Reading a minibinder's interface with a G domain-containing protein

A tyrosine juts from one helix of the target, a G domain-containing protein from Percomorphaceae, amid many charged side chains. A 63-residue minibinder lays its first helix across it. None of these binders has been made or tested, so structures and outcomes alike are predictions.

Target sequence: MGQPPSHHHHEYHHHHHHQAQPQPTPKKPTPPPSPTLKDPWRKIVWGDKERDLQYVKDYEPENNDIKHIRILLCGPVGAGKSSFINSVSNVLRDRMTIPAAASSTTSDKSFTTRYETHKIIKGGGKSKTYYPFIFNDIMGLEKGDGVRVDDIKLALKGHVKEGYKFNPASSLSDGDPGYNPRPSPEDKVHVLVCVLSANAAEIPDSVLKKMAEIRELASDLGIPQMAIGTHIDLACPETAKDLKNVYKSKHLKKKVYDFSAAVGIPVNCIFPVKNYSDEIDISDDGNTLILSALTKMIDFGDDFIAKSIEKRSRMYECHIM

Starting binder: MRKKIYKRARRILQKMERELLEAYNYIRFHMDDDDDDEDLYELLYQIEEMLEQIREIIEKLKP

Predicted starting complex, target first:
């Protein structure tokens, strides 16, 4: 005398819609493609900010002639160059700052016309020390206008003086007041950082060509190149919900691949970030992304500075021989 | 003296950790979602083991 299974007869009828036969049926709808990968296309250690911050705080150049890494930010208008600099400052000072430049739309518009140096304050209180890396901001790239590639070449070589006003119609000449005729090793650019918005609907081909030319110029000078992709939360809804989705996003992966192909910067050297706009934006995950880019800038700059010392030493030995 | 040695060694190892992770990420970036190359997955696993070992040494070098 077994248990009556009949009360589950309702469940069998529940399955009678599934009385499948082995025959060709209308194609079963496939699930929509997931916008995210199961395994991330880049592995990162999230939320280890004390380790990441300590690495940056401990950095000092091992060069008596070069006391700081010079990082040139270059990219289209509206890509977020000034916002990135302010976000770095906020991460390193462990508090939200709303500097006039960061809250001003003019810093991210085509109206940035001068060669400007930005230092990041290290430490608190009344004693002012600065991190041994500086950012140089430059006029943005535009279709048919904006900063000239020739002027960027001069900046990479250290020939552009602080405060020089770029002229889209005419490049800097060696007779001009803004020209530095004998740049020191500290005047030269040590790292080129291309800044691109991941949310830009389409970047004009002429602007991408200018960026590729600038990357090639840096490559010819032995200057390391990398890129940051801003506005990742605006470009990717899944990343807006959770920044940890940045490296699972198929859309952002495609953007990184396309940027690499268009400009010639390797995919491993392209760093998605979310720039901060207020206190609500500050997060451990956002800090991780910004510090990931910053540590690469420091490593690139430090390696370039070290190779420059070795190159000078080899030339000296050749003359002796 | 020990403090300077530990700081320098830790910094070198942290750079090596990031370089090794870049190799991992390069392989991962260029793999398809449905890639079944068991040799590539084994290489990724071996790199992950190396990363864990390097991180353990870095922790021992904390000031």
């Amino acid at each position: 005398m077994g248990q009556p299974p009949s009360h589950h007869h309702h469940e069998y009828h529940h399955h009678h819609h599934h009385q499948a036969q082995p025959q060709p049926t209308p194609k079963k709808p496939t699930p929509p493609p997931s916008p995210t990968l199961k395994d991330p296309w880049r592995k990162i250690v999230w939320g280890d900010k004390e380790r990441d911050l300590q690495y940056v705080k401990d950095y000092e150049p091992e060069n008596n002639d070069i006391k700081h890494i010079r990082i040139l930010l270059c990219g289209p208008v509206g890509a977020g160059k000034s916002s990135f600099i302010n976000s770095v400052s906020n991460v390193l000072r462990d508090r939200m700052t709303i500097p006039a430049a960061a809250s001003s739309t003019t810093s991210d518009k085509s109206f940035t016309t001068r060669y400007e140096t930005h230092k990041i304050i290290k430490g608190g209180g009344k004693s002012k020390t600065y991190y041994p890396f500086i950012f140089n901001d430059i006029m943005g790239l535009e279709k048919g206008d904006g900063v000239r590639v020739d002027d960027i070449k001069l900046a990479l070589k250290g020939h552009v003086k602080e405060g020089y006003k770029f002229n889209p119609a005419s490049s800097l000449s060696d007779g001009d007041p803004g020209y530095n005729p004998r740049p020191s090793p500290e005047d030269k650019v040590h790292v080129l950082v291309c800044v691109l918005s991941a949310n830009a609907a389409e970047i004009p081909d002429s602007v991408l060509k200018k960026m590729a030319e600038i990357r090639e110029l840096a490559s010819d000078l032995g200057i390391p190149q990398m890129a940051i992709g801003t506005h990742i939360d605006l470009a990717c809804p899944e990343t807006a919900k959770d920044l940890k989705n940045v490296y699972k996003s198929k859309h952002l992966k495609k953007k990184v691949y396309d940027f690499s192909a268009a400009v010639g910067i390797p995919v491993n050297c392209i760093f998605p970030v979310k720039n901060y706009s207020d206190e609500i934006d500050i997060s451990d995950d956002g800090n991780t992304l910004i510090l990931s880019a910053l540590t690469k800038m420091i490593d690139f700059g430090d390696d370039f500075i070290a190779k420059s010392i070795e190159k000078r030493s080899r030339m000296y030995e050749c003359h002796i021989m | 003296m020990r403090k300077k040695i530990y700081k320098r060694a830790r910094r070198i190892l942290q750079k090596m950790e990031r370089e090794l992770l870049e190799a991992y990420n390069y392989i991962r970036f260029h793999m398809d979602d449905d890639d079944d190359d068991e040799d590539l997955y084994e290489l990724l696993y071996q790199i992950e083991e190396m990363l864990e070992q390097i991180r353990e040494i870095i922790e021992k070098l904390k000031p």

That tyrosine is target Y55. Residues belong to the binder unless marked as the target's. Each candidate is built from and compared with the running best, initially the starting binder.

Is R18E with R28Q a gain, a loss or neutral for binding? A large predicted loss. R18 packs against and hydrogen-bonds to target Y55 and forms a salt bridge with target D299, while R28 pairs with target D39 beside W41. The candidate has no reliable placement, plausibly because both acids lose their positive partners.

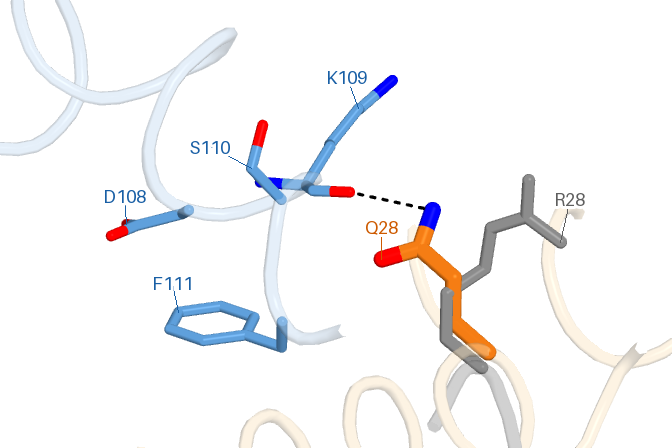
R28Q near target D108, K109, S110 and F111, with the old binder overlaid on the new pose, the old side chain gray, the new one orange and target residues blue. Here and below, any dashes link polar atoms that lie close in one sampled model; some don't hold up in repeat predictions, and the text doesn't count them.

Is the effect of L21I with E48K on affinity positive, negative or null? Strongly negative, by prediction. L21 rests against target K43, and E48 reaches from the second helix to pair with it. A lysine at 48 would probably repel that residue, but the new pose is too uncertain to read.

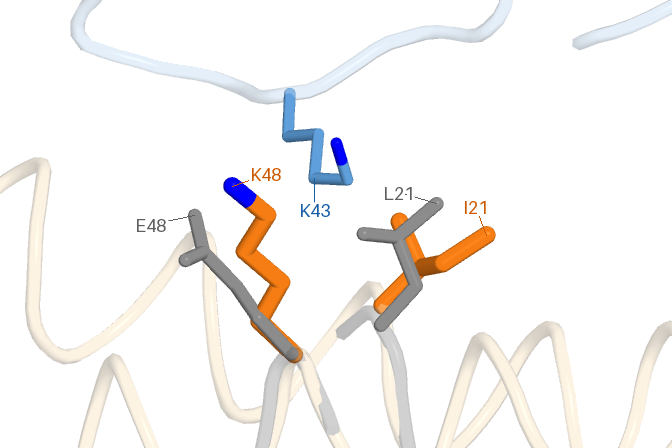
L21I and E48K with target K43.

Does E22N with F29H improve or worsen binding? It is predicted to worsen it. F29 nestles among target W41, K253, V256, Y257 and V267, whereas the smaller, more polar histidine finds no lasting contact. N22 also gives up the salt bridge to target K296, so either swap could be responsible.

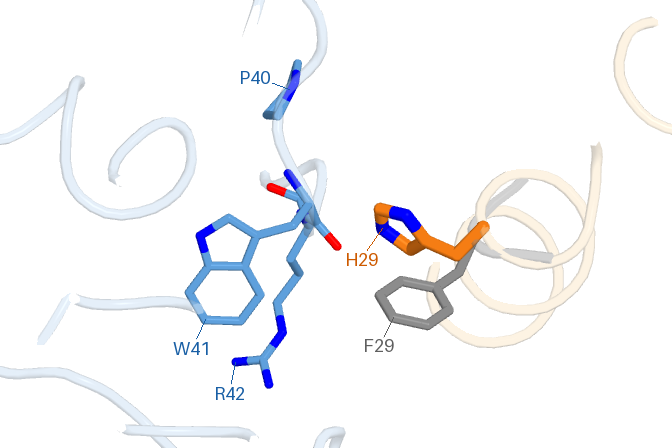
F29H near target P40, W41 and R42, with the old binder overlaid on the new pose.

Does R11W with F29W count as a gain, a loss or neutral? A predicted gain, and this becomes the running best. W11 keeps the arginine's contacts with target Y55 and Y59 and adds packing against target D58. W29 touches the same residues as F29. Larger rings may cover both patches more fully, though their contributions cannot be separated.

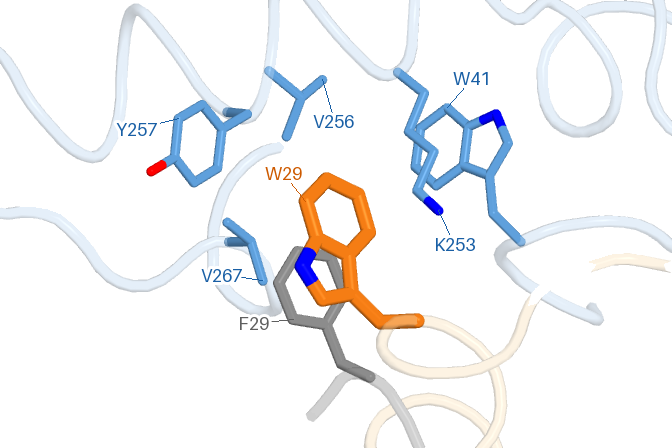
F29W with target W41, K253, V256, Y257 and V267.

Is N25D with W29F positive, negative or null for affinity? The computed effect is strongly negative. D25 keeps its hydrogen bond to the backbone of target K43 but stops packing against that residue, and F29 retains the tryptophan's partners. A smaller ring or an added charge may matter, but the contacts hardly explain so large a drop.

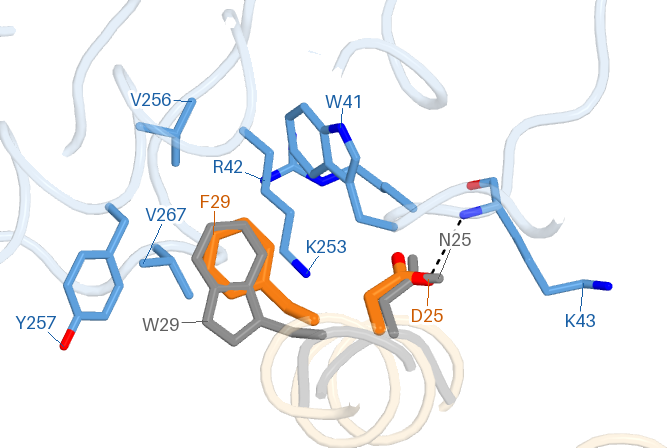
W29F and N25D with target W41, R42, K43, K253, V256, Y257 and V267.

Do W11M and Y24W together improve or worsen binding? They improve it in the prediction, and both carry forward into the running best. M11 loses a hydrogen bond to the backbone of target Y55 yet still lies against target Y55, D58 and Y59. W24, like the tyrosine, leans on target K43. Flexible methionine may fit more easily, or the broader ring may cover the lysine better; the binder also shifts, further blurring the credit.

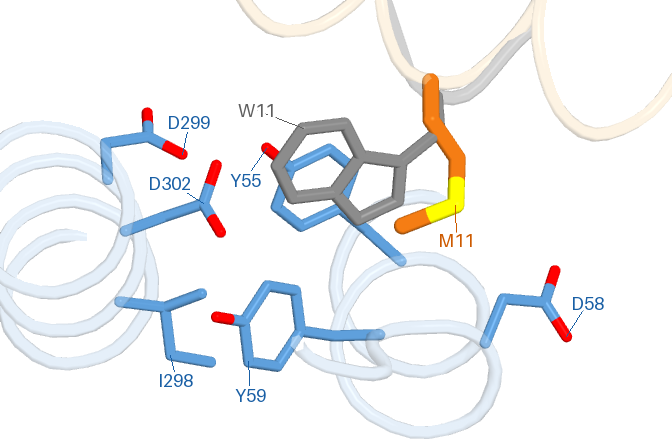
W11M with target Y55, D58, Y59, I298, D299 and D302.

Is Q14E with R18V a gain, a loss or neutral? A large computed loss. Q14 hydrogen-bonds to the backbone of target R51, and R18 engages target Y55, T295 and D299. No dependable pose emerges after the swaps. Valine is short and uncharged, so it probably cannot stand in for the arginine.

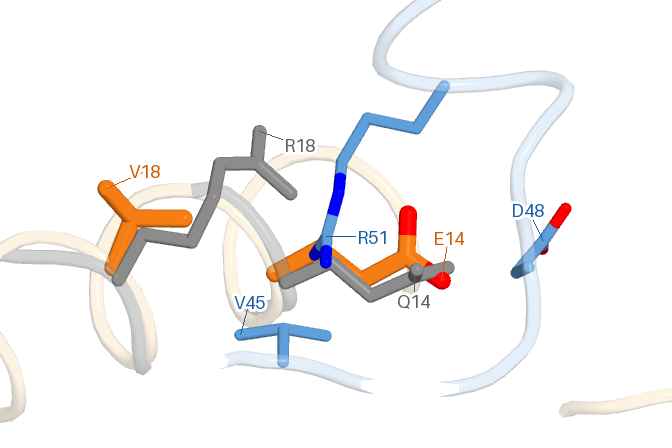
R18V and Q14E near target V45, D48 and R51, with the old binder overlaid on the new pose.

What effect do E22G and N25D have on affinity: positive, negative or null? About null, as modelled, so neither is kept. Glycine drops the links to target N268 and K296, but E19 picks up that lysine, perhaps compensating. D25 keeps the asparagine's contacts with target R42 and K43. This hints that W29F drove the earlier loss alongside N25D, although the surrounding design differs.

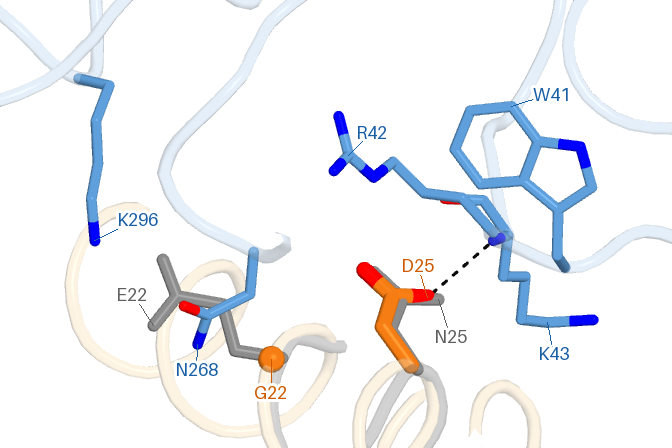
N25D and E22G with target W41, R42, K43, N268 and K296.

Is binding better or worse with R18F and E22W? It is expected to be far worse. Bulky neutral rings replace the side chains that pair with target D299 and K296, and the binder cannot be placed with confidence. Since removing E22 is tolerated in the previous candidate, suspicion falls on R18F, though tryptophan at 22 could also crowd the interface.

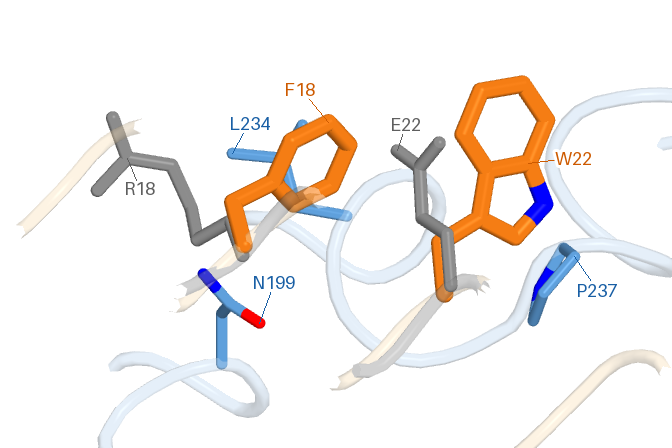
R18F and E22W near target N199, L234 and P237, with the old binder overlaid on the new pose.

Would Q14E with K60L be labelled gain, loss or neutral? A predicted loss. E14 still lies against target Y55 and touches target R51, but it lacks the amide that donates a hydrogen bond to the latter's backbone. Position 60 makes no lasting contact either way, leaving Q14E the likelier cause.

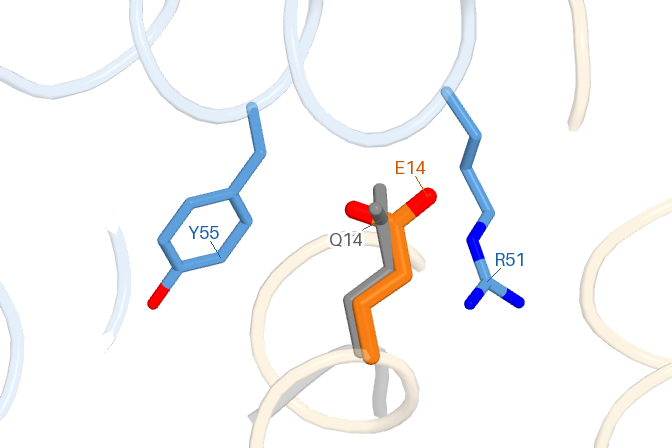
Q14E with target R51 and Y55.

Is the effect of M11H with K15H positive, negative or null? Strongly negative for predicted affinity. H11 keeps target Y55 but lets go of target D58 and Y59. H15 stays against target D299 without the lysine's salt bridge to target D303. Histidine, compact and mostly uncharged, seems a poor substitute for these long, flexible side chains.

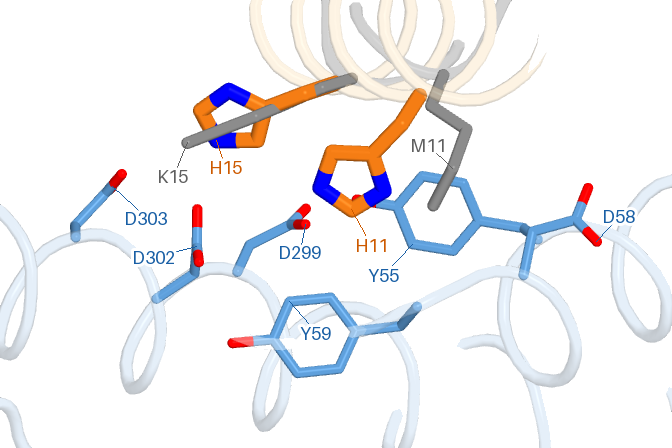
M11H and K15H with target Y55, D58, Y59, D299, D302 and D303.

Does R8K with Y41L improve or worsen binding? Neither; the prediction looks neutral, and the running best stands. K8 forms a salt bridge with target E62, which R8 only grazes, while L41 loses the tyrosine's faint touch on target D39. Both positions appear peripheral.

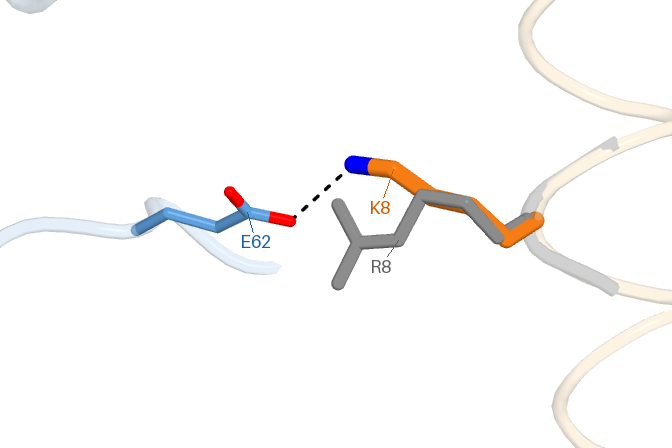
R8K with target E62.

Is R8Y with R18E a gain, a loss or neutral for binding? A large predicted loss, with no trustworthy pose. R8 has little contact to lose, whereas E18 would put a negative charge where arginine pairs with target D299. That reversal is the more plausible cause, in line with the other candidates that replace R18.

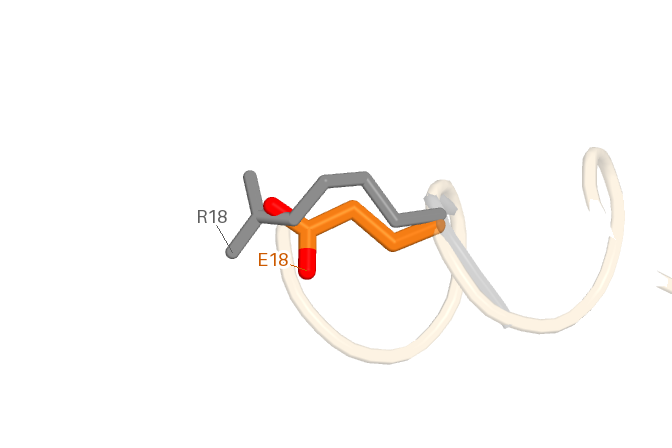
R18E, with the old binder overlaid on the new pose and no target residue near enough to draw.

Are K7Y and L21V together positive, negative or null for affinity? Strongly negative, as computed. Y7 stays against target D58 and adds hydrogen bonds to the target backbone at D58 and E60, and V21 still touches target K43. Valine favors helices less than leucine does, which may matter, but the contacts do not account for the result.

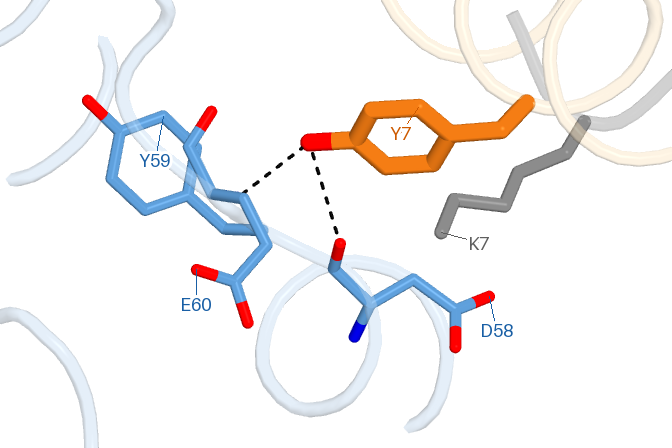
K7Y with target D58, Y59 and E60.

Does binding improve or worsen with R10N and R28Y? It is predicted to worsen greatly. The arginines' salt bridges to target D58 and D39 disappear, and Y28 merely brushes the latter. The binder shifts, costing Q14 its hydrogen bond and M11 and R18 some packing. New salt bridges elsewhere apparently do not compensate.

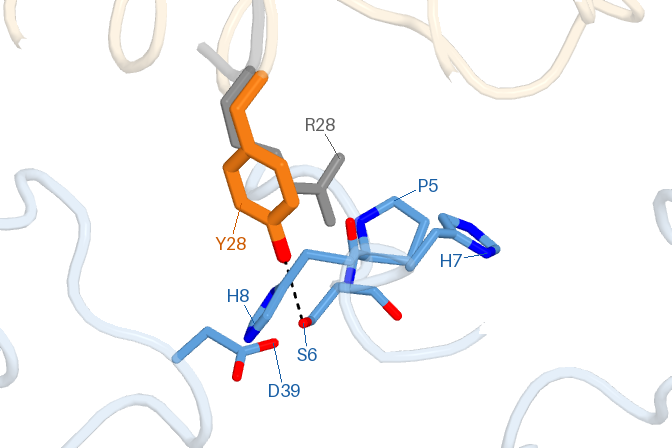
R28Y near target P5, S6, H7, H8 and D39, with the old binder overlaid on the new pose.

Which design comes out best overall? The one carrying R11M, Y24W and F29W relative to the start. It is predicted to bind far better than the starting binder, with a confidently modelled interface.

Its sequence: MRKKIYKRARMILQKMERELLEAWNYIRWHMDDDDDDEDLYELLYQIEEMLEQIREIIEKLKP

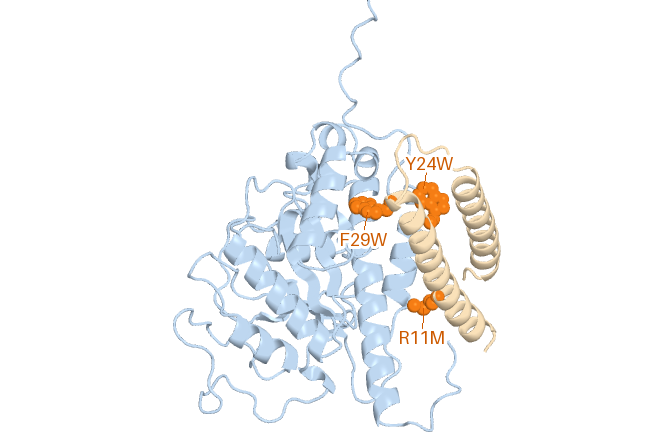
The whole final complex, with the target pale blue, the binder pale orange and side chains that differ from the start as orange spheres.

What does this target want from a binder? The predictions favor a helix that combines broad nonpolar contacts with matched charges, although paired swaps make each position's share an inference. They favor methionine at 11 against target Y55 and Y59, leucine at 21 and tryptophan at 24 against target K43, and tryptophan at 29 in the patch around target W41 and Y257.

Among polar residues, they favor arginine at 18 for target Y55 and D299, since every candidate lacking it loses a reliable pose. They also favor a hydrogen-bond donor such as glutamine at 14, positive side chains at 10, 15 and 28 facing target D58, D303 and D39, and an acid at 48 facing target K43. Positions 8, 22 and 41 appear to tolerate some change. The predictions argue against reversing the matched charges, placing histidine at 11, 15 or 29, and assuming that extra hydrogen bonds alone make a better design.